Substitutions in a minibinder against a Corynebacterium PemK-like protein

The target was a PemK-like protein from Corynebacterium, with the sequence: MIRSWRAHDGATNEPPHAKHRLDRRRRDTSALDQGLDLLNERLGNTSEKLSDLPVAHIEVIPTATMSRNIFYAPDMDGQAESGEVVWFSPPTDPPQERSMLVVGRDRHEVLGLLISANENHTDDEDWLPIGSGEWQASGTPCWVRLDKVLSIPEDNVRRRGTLFPPRRFERIADSLRKRFDWS

The starting design was a 69-residue minibinder, with the sequence: QSNWFLLLELSKKEARDFAELREAFKNGDDELLAKFSSKRKEEIKKLFKKIFPNESEYEYFKKINLGER

Predicted starting complex, target first:
């Protein structure tokens, strides 16, 4: 039984994520059901663009272990660089195309932050709101995940010439500096 | 073939609760599972099978989402 983030089991009264304790067996299961329904919807949802890309090889790395200098420097004539949005095909069934914000490189790997249109991220400290843009065809507001970096081989990403807005990028860069010791 | 990537949509709290539920189903924690109807338990088992077809995928999930070894 998942004991998730809602007013679960009398252990959490006020703050959104205040408690996750040994008494979690008393936890409210409705928030757990909501998380499971989200996952089930994602697994069965085919409204996302089906991917014609090969499945990307993706390494997920804690952002705090990847600290580095970050600044807005997209290079439309060269390689994918910080400030560009790129697309890839994660290992899902069915395959669905996803986007990420490039924040760096490591040799032949593109480093990025996952972009999601899932509104359940509204009050999640690990997901920063980034608004609407070309990264989501529907035009819905999106969030970017700050605490995990995706490392993807450069030949596994698709470029569409999409620049992330520089002022919004700077907010993300500031969060990485303040929260994850980037510079 | 694993759908582990979809778990990156979960918050850290959701991921912990998800892991606890999976452990409860694996170990038969009747007290905790009694809060779910029989129909809901079947749905949850099907979801776990789709996400974690084997134990190695679940261990990877714990590593990347919960920081455990």
């Amino acid at each position: 039984m998942i004991r998730s983030w809602r007013a679960h089991d009398g252990a959490t009264n006020e703050p959104p994520h205040a408690k996750h304790r040994l008494d979690r067996r008393r936890r409210d299961t409705s928030a757990l059901d909501q998380g499971l329904d989200l996952l089930n919807e994602r697994l069965g949802n085919t409204s996302e663009k089906l991917s014609d890309l090969p499945v990307a090889h993706i390494e997920v790395i804690p952002t705090a272990t990847m600290s580095r200098n970050i600044f807005y420097a997209p290079d439309m004539d060269g390689q994918a660089e910080s400030g560009e949005v790129v697309w890839f095909s994660p290992p899902t069934d069915p395959p669905q195309e996803r986007s990420m914000l490039v924040v760096g490189r490591d040799r032949h790997e593109v480093l990025g932050l996952l972009i999601s249109a899932n509104e359940n991220h509204t009050d999640d400290e690990d997901w920063l709101p980034i608004g609407s843009g070309e990264w989501q065809a529907s035009g819905t507001p999106c969030w970017v995940r700050l605490d995990k970096v995706l490392s993807i081989p450069e030949d596994n990403v698709r470029r569409r010439g999409t620049l992330f807005p520089p002022r919004r990028f700077e907010r993300i860069a500031d969060s990485l500096r303040k929260r994850f010791d980037w510079s | 073939q694993s759908n582990w990537f979809l778990l990156l949509e979960l918050s850290k709290k959701e991921a912990r609760d998800f892991a606890e539920l999976r452990e409860a189903f694996k170990n038969g924690d009747d007290e905790l599972l009694a809060k779910f109807s029989s129909k809901r338990k079947e749905e949850i088992k099907k979801l776990f099978k789709k996400i974690f077809p084997n134990e190695s995928e679940y261990e990877y999930f714990k590593k990347i989402n919960l920081g455990e070894r």

All structures and binding changes described here were predicted computationally rather than measured.

The first mutant carried D30→E in helix 3 of the binder, where the aspartate had no stable contact with the target. Following this substitution, predicted binding was essentially unaltered, and the starting design remained the running best. The glutamate made no lasting contact either, which probably explained the tolerance.

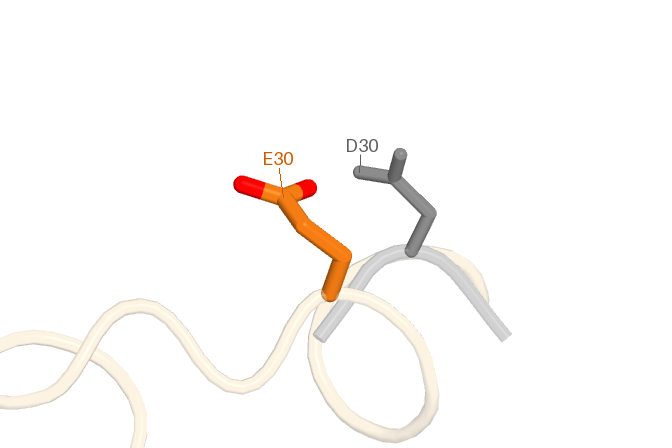
D30→E, with the old side chain gray and the new one orange; target residues, blue in other close-ups, are too distant to be drawn. These views use one predicted model apiece and draw its polar contacts as dashes; a bond that most other predictions lack is treated as absent in the text.

In helix 4, R40→Y replaced an arginine that formed salt bridges with target D33 and D37. With tyrosine swapped in, the design ended up a much weaker predicted binder. It could not be placed reliably on the target, probably because a neutral ring could not replace a positive charge beside two carboxylates.

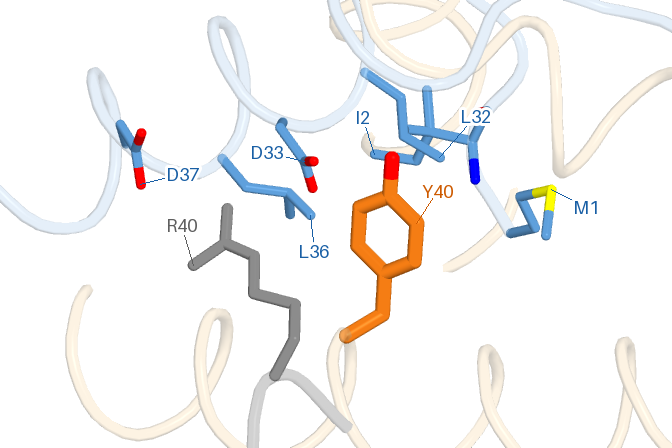
R40→Y, overlaid on the earlier design's pose, with target L32, D33, L36 and D37.

L8→G changed a helix 1 leucine that lay against target V60 and L114 and hydrogen-bonded through its backbone to target R145. Following this substitution, the binder was expected to bind less tightly than the running best. No dependable binding mode emerged. Glycine presumably left the hydrophobic surface uncovered and may also have loosened the helix.

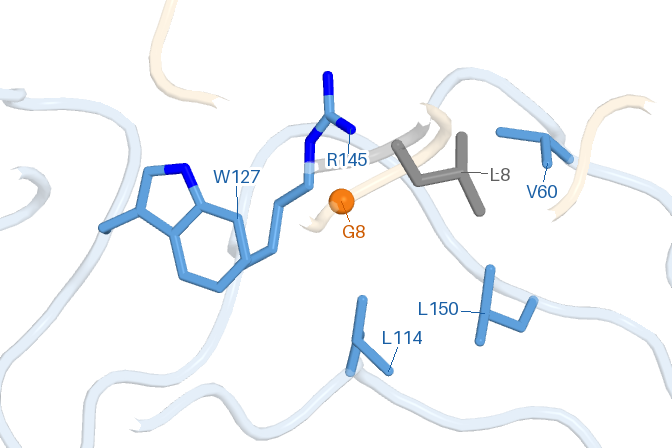
L8→G, with target V60, L114, W127, R145 and L150.

The next mutant combined N3→H, F36→H and I44→T. Binder N3, in a loop, had touched target L43 and hydrogen-bonded to the backbone of target D93. F36, also in a loop, had grazed target T29, L32 and D33, while I44 in helix 4 had rested on target L36. The predicted consequence was much worse binding. The docking was uncertain, and although a polar threonine may have suited target L36 poorly, no single substitution could be blamed.

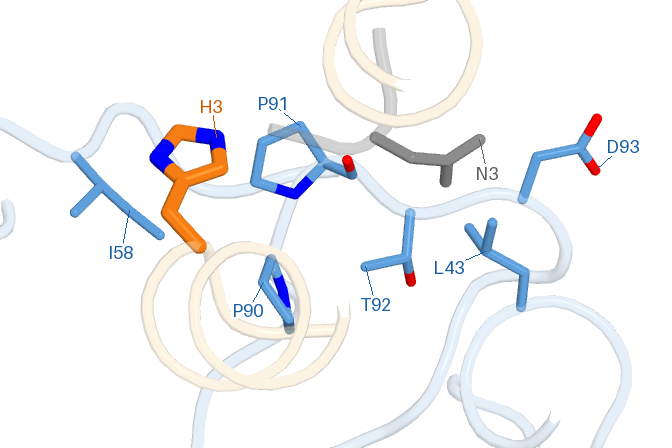
N3→H, overlaid on the earlier design's pose, with target L43, P91, T92 and D93.

K13→S, I44→V and I64→E were made together. Binder K13 in helix 2 had no persistent partner, whereas I44 touched target L36 and I64 in helix 5 touched target V60. Following these substitutions, computed binding was about unchanged, and they were not kept. V44 still met target L36, and E64 formed a salt bridge with target K148. Binder W4 also reached target I58, and binder E14 hydrogen-bonded to target N120. These gains may have offset the lost hydrophobic contact at position 64.

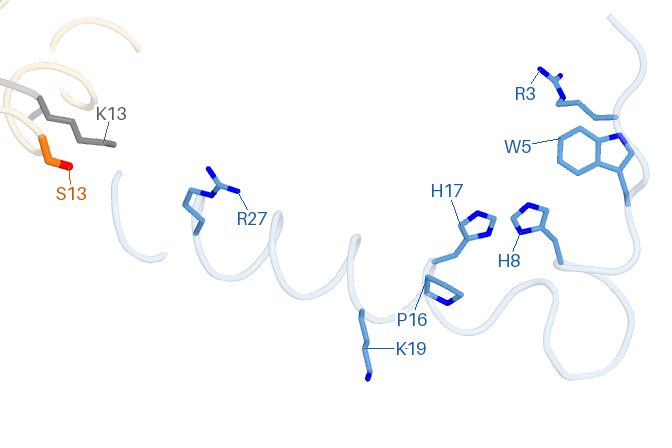
K13→S, with target R3, W5, H8, P16, H17, K19 and R27.

Another mutant carried L7→N, D29→E and I44→M. Binder L7 in helix 1 and I44 had contacted target L39 and L36, respectively, while loop residue D29 had no regular contact. With these swapped in, the design ended up a weaker predicted binder. Its position on the target was unresolved. Placing a polar amide against target L39 was a plausible cause, but was not tested separately.

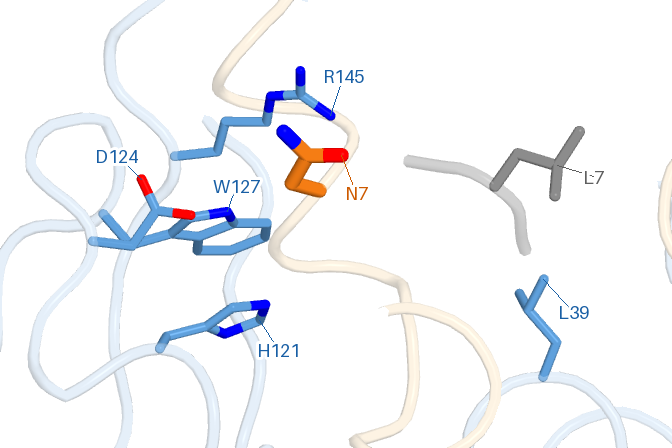
L7→N, overlaid on the earlier design's pose, with target L39, H121, D124, W127 and R145.

In helix 1, E9→Q replaced a glutamate that formed salt bridges with target R42 and R98, a hydrogen bond to target S116 and a backbone hydrogen bond with target H121. Following this substitution, the binder was predicted to bind more tightly, and it became the running best. Q9 lost the salt bridges but kept both hydrogen bonds, packed against target S116 and added a backbone hydrogen bond with target N118. Binder S2 and E14 gained hydrogen bonds with target P91 and N120, respectively. A neutral amide, able to donate as well as accept hydrogen bonds, apparently suited this polar site despite the nearby arginines.

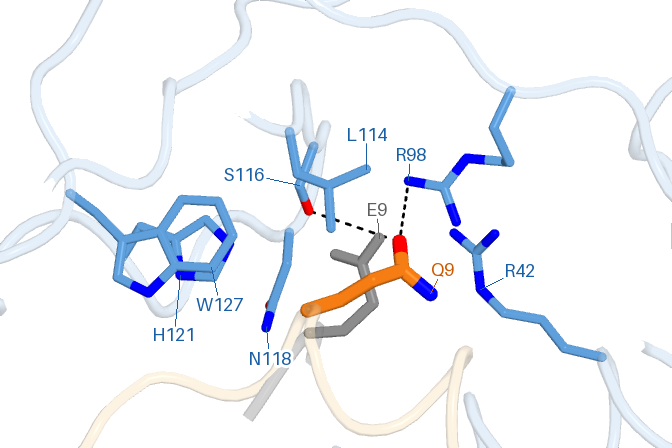
E9→Q, with target R42, R98, S116, N118 and H121.

On the Q9 background, F5→H, L6→F and K50→E were combined. In helix 1, F5 had sat among target I58, F88, P90, L114 and L150, and L6 against target R42, L43 and T92. K50 in helix 4 had touched target L43 and hydrogen-bonded to its backbone. The modelled consequence was that binding worsened sharply. No reliable complex was obtained. A polar histidine in the hydrophobic pocket was a likely liability, although the other substitutions may have contributed.

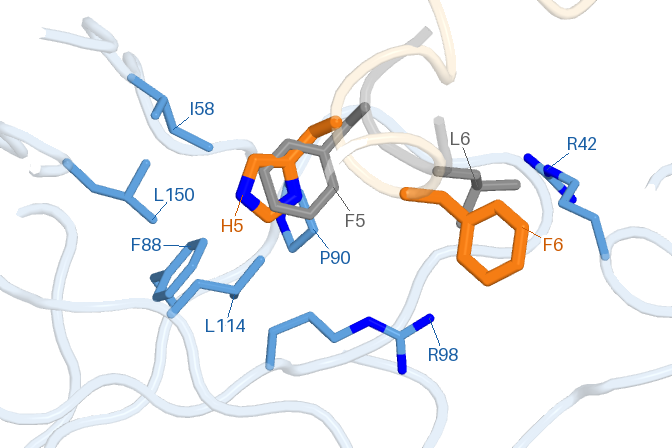
F5→H and L6→F, with target R42, I58, F88, P90, R98, L114 and L150.

L8→V altered the leucine that, in the running best, touched target L114 and made a backbone hydrogen bond with target R145. Following this substitution, predicted binding was greatly reduced. The mutant had no well-defined placement. Valine and glycine are both shorter than leucine and less favorable in helices, so reach and helix stability may have mattered beyond hydrophobicity alone.

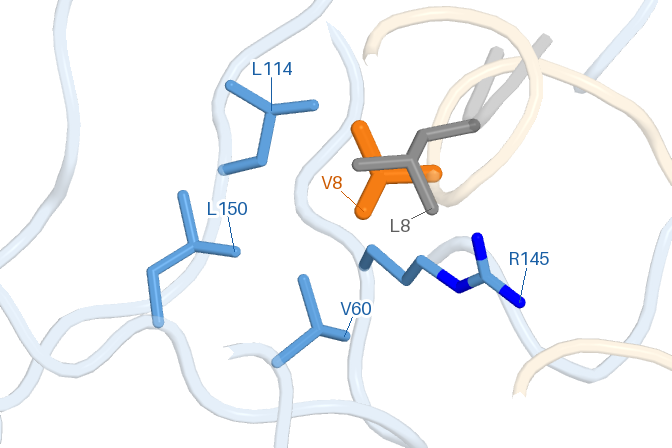
L8→V, with target V60, L114, R145 and L150.

D17→S, E31→N and K35→W came next. Binder D17 in helix 2 had lain against target L32 and the like-charged D28. In helix 3, E31 had only brushed target A18 and R21, and K35 had skimmed target L22, R26 and T29. With all three swapped in, the design ended up a far weaker binder in the prediction. Its orientation was uncertain, and the modest earlier contacts did not explain so large a loss.

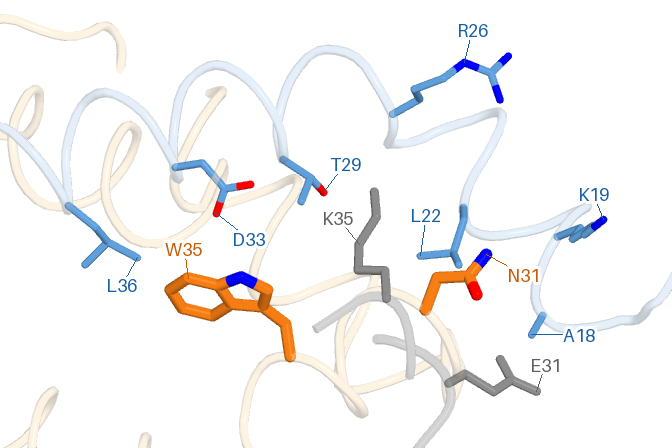
K35→W and E31→N, overlaid on the earlier design's pose, with target A18, L22, R26 and T29.

N3→D changed the loop asparagine that touched target L43 and hydrogen-bonded to the backbone of target D93. Following this substitution, the binder was expected to hold the target less tightly. D3 kept the hydrogen bond but left target L43, and the binder shifted, losing the bond from S2 to target P91 while I64 met target K148. A negative charge near target D93 may have been unfavorable.

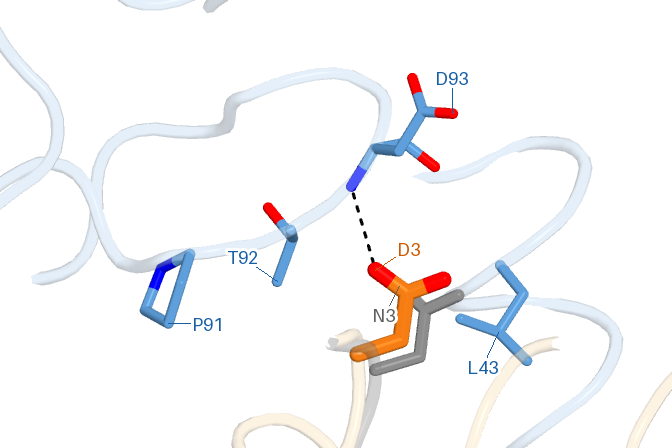
N3→D, with target L43, P91, T92 and D93.

L6→Q replaced the helix 1 leucine lying against target R42, L43 and T92. The computed consequence was improved binding, and this mutant, carrying Q6 and Q9, became the running best. Q6 retained the contacts with target R42 and T92, and binder W4 gained packing against target I58 and P91, although binder S2 and N3 lost their hydrogen bonds to target P91 and D93. Glutamine may have suited these partly polar surroundings and let the tryptophan settle more closely.

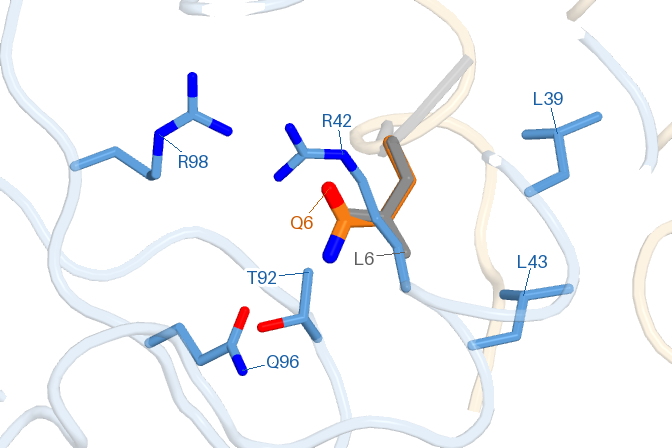
L6→Q, with target R42, L43, T92, Q96 and R98.

S11→N lay in the loop after helix 1, where the serine touched target D124. Following this substitution, predicted binding was markedly reduced. N11 kept that contact and hydrogen-bonded to the backbone of target N120, and binder F5 reached target L150. However, binder W4, E68 and R69 lost their respective contacts with target I58, P62 and D126. The larger side chain may have gained its local bond at the expense of the wider fit.

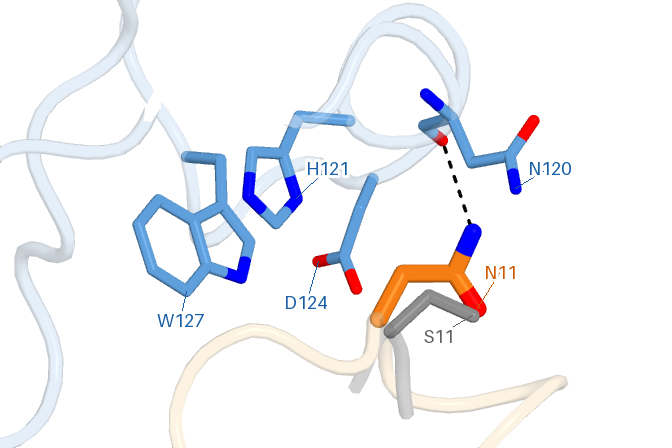
S11→N, with target N120, H121, D124 and W127.

D30→E, F36→Y and L47→I were introduced together. Binder D30 and F36 had no consistent contacts in the running best, while L47 in helix 4 lay against target L36 and N40. With these swapped in, the design ended up a stronger predicted binder and became the running best. E30 remained free, Y36 met target T29, and I47 kept the leucine's partners. Binder F18 gained contacts with target L32 and G35, and binder F48 with target L36, suggesting a closer fit along this target helix. D30→E alone had been neutral, so the gain probably came from one or both of the other substitutions.

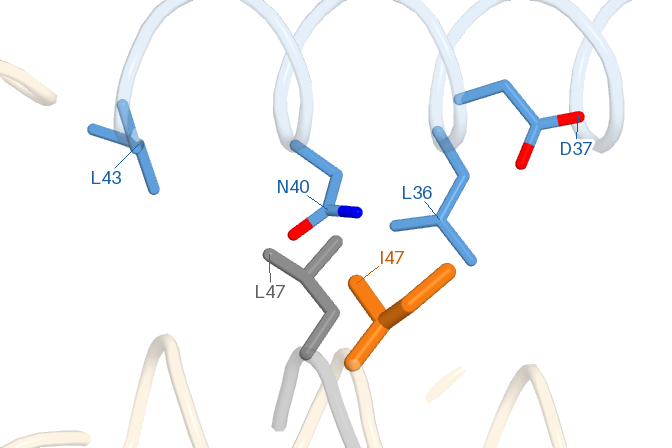
L47→I, with target L36, D37, N40 and L43.

In helix 5, N65→D replaced an asparagine that hydrogen-bonded to target R145. Following this substitution, the binder was predicted to bind far less tightly. D65 formed a salt bridge with target R145, and binder N3 and F5 regained contacts with target D93 and L150. However, binder W4, F5 and L8 lost packing against target I58, R98 and V60, respectively. The new charge pair apparently did not compensate for the disturbed seating of helix 1.

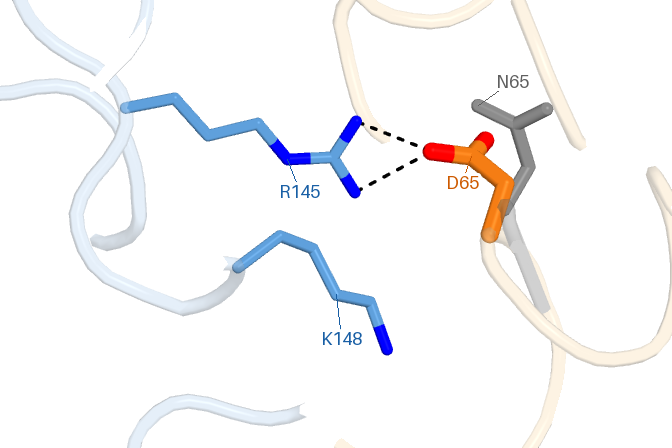
N65→D, with target R145 and K148.

The best design overall carried L6→Q, E9→Q, D30→E, F36→Y and L47→I. It had a confidently modelled interface and was predicted to bind far better than the starting design. Its sequence was: QSNWFQLLQLSKKEARDFAELREAFKNGDEELLAKYSSKRKEEIKKIFKKIFPNESEYEYFKKINLGER

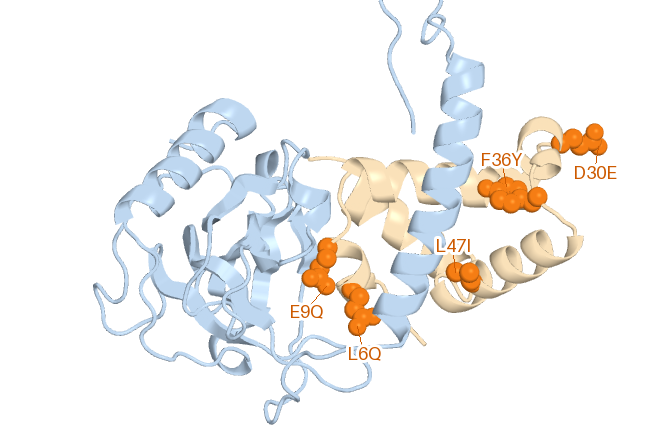
The final complex, with the target pale blue, the binder pale orange and side chains differing from the start as orange spheres.

Taken together, the predictions favored hydrophobic coverage of two target surfaces. Binder W4, F5 and L8 covered the patch formed by target I58, V60, F88, P90, P91 and L114, with leucine preferred to glycine or valine at position 8. Binder L7, F18, I44, I47, F48 and I51 lined the target helix bearing L32, L36, L39 and L43, with binder Y36 against target T29 and a positively charged binder R40 paired with target D33 and D37.

At the polar positions, the predictions favored neutral side chains: glutamine at binder positions 6 and 9, asparagine at 3 and 65, and a small serine at 11. They disfavored aspartate at 3 or 65, asparagine at 11 and tyrosine at 40. Polar replacements at 5, 7 and 44 also fared poorly, although these were seen only in combination. A new salt bridge or hydrogen bond brought no predicted benefit when packing elsewhere was lost with it.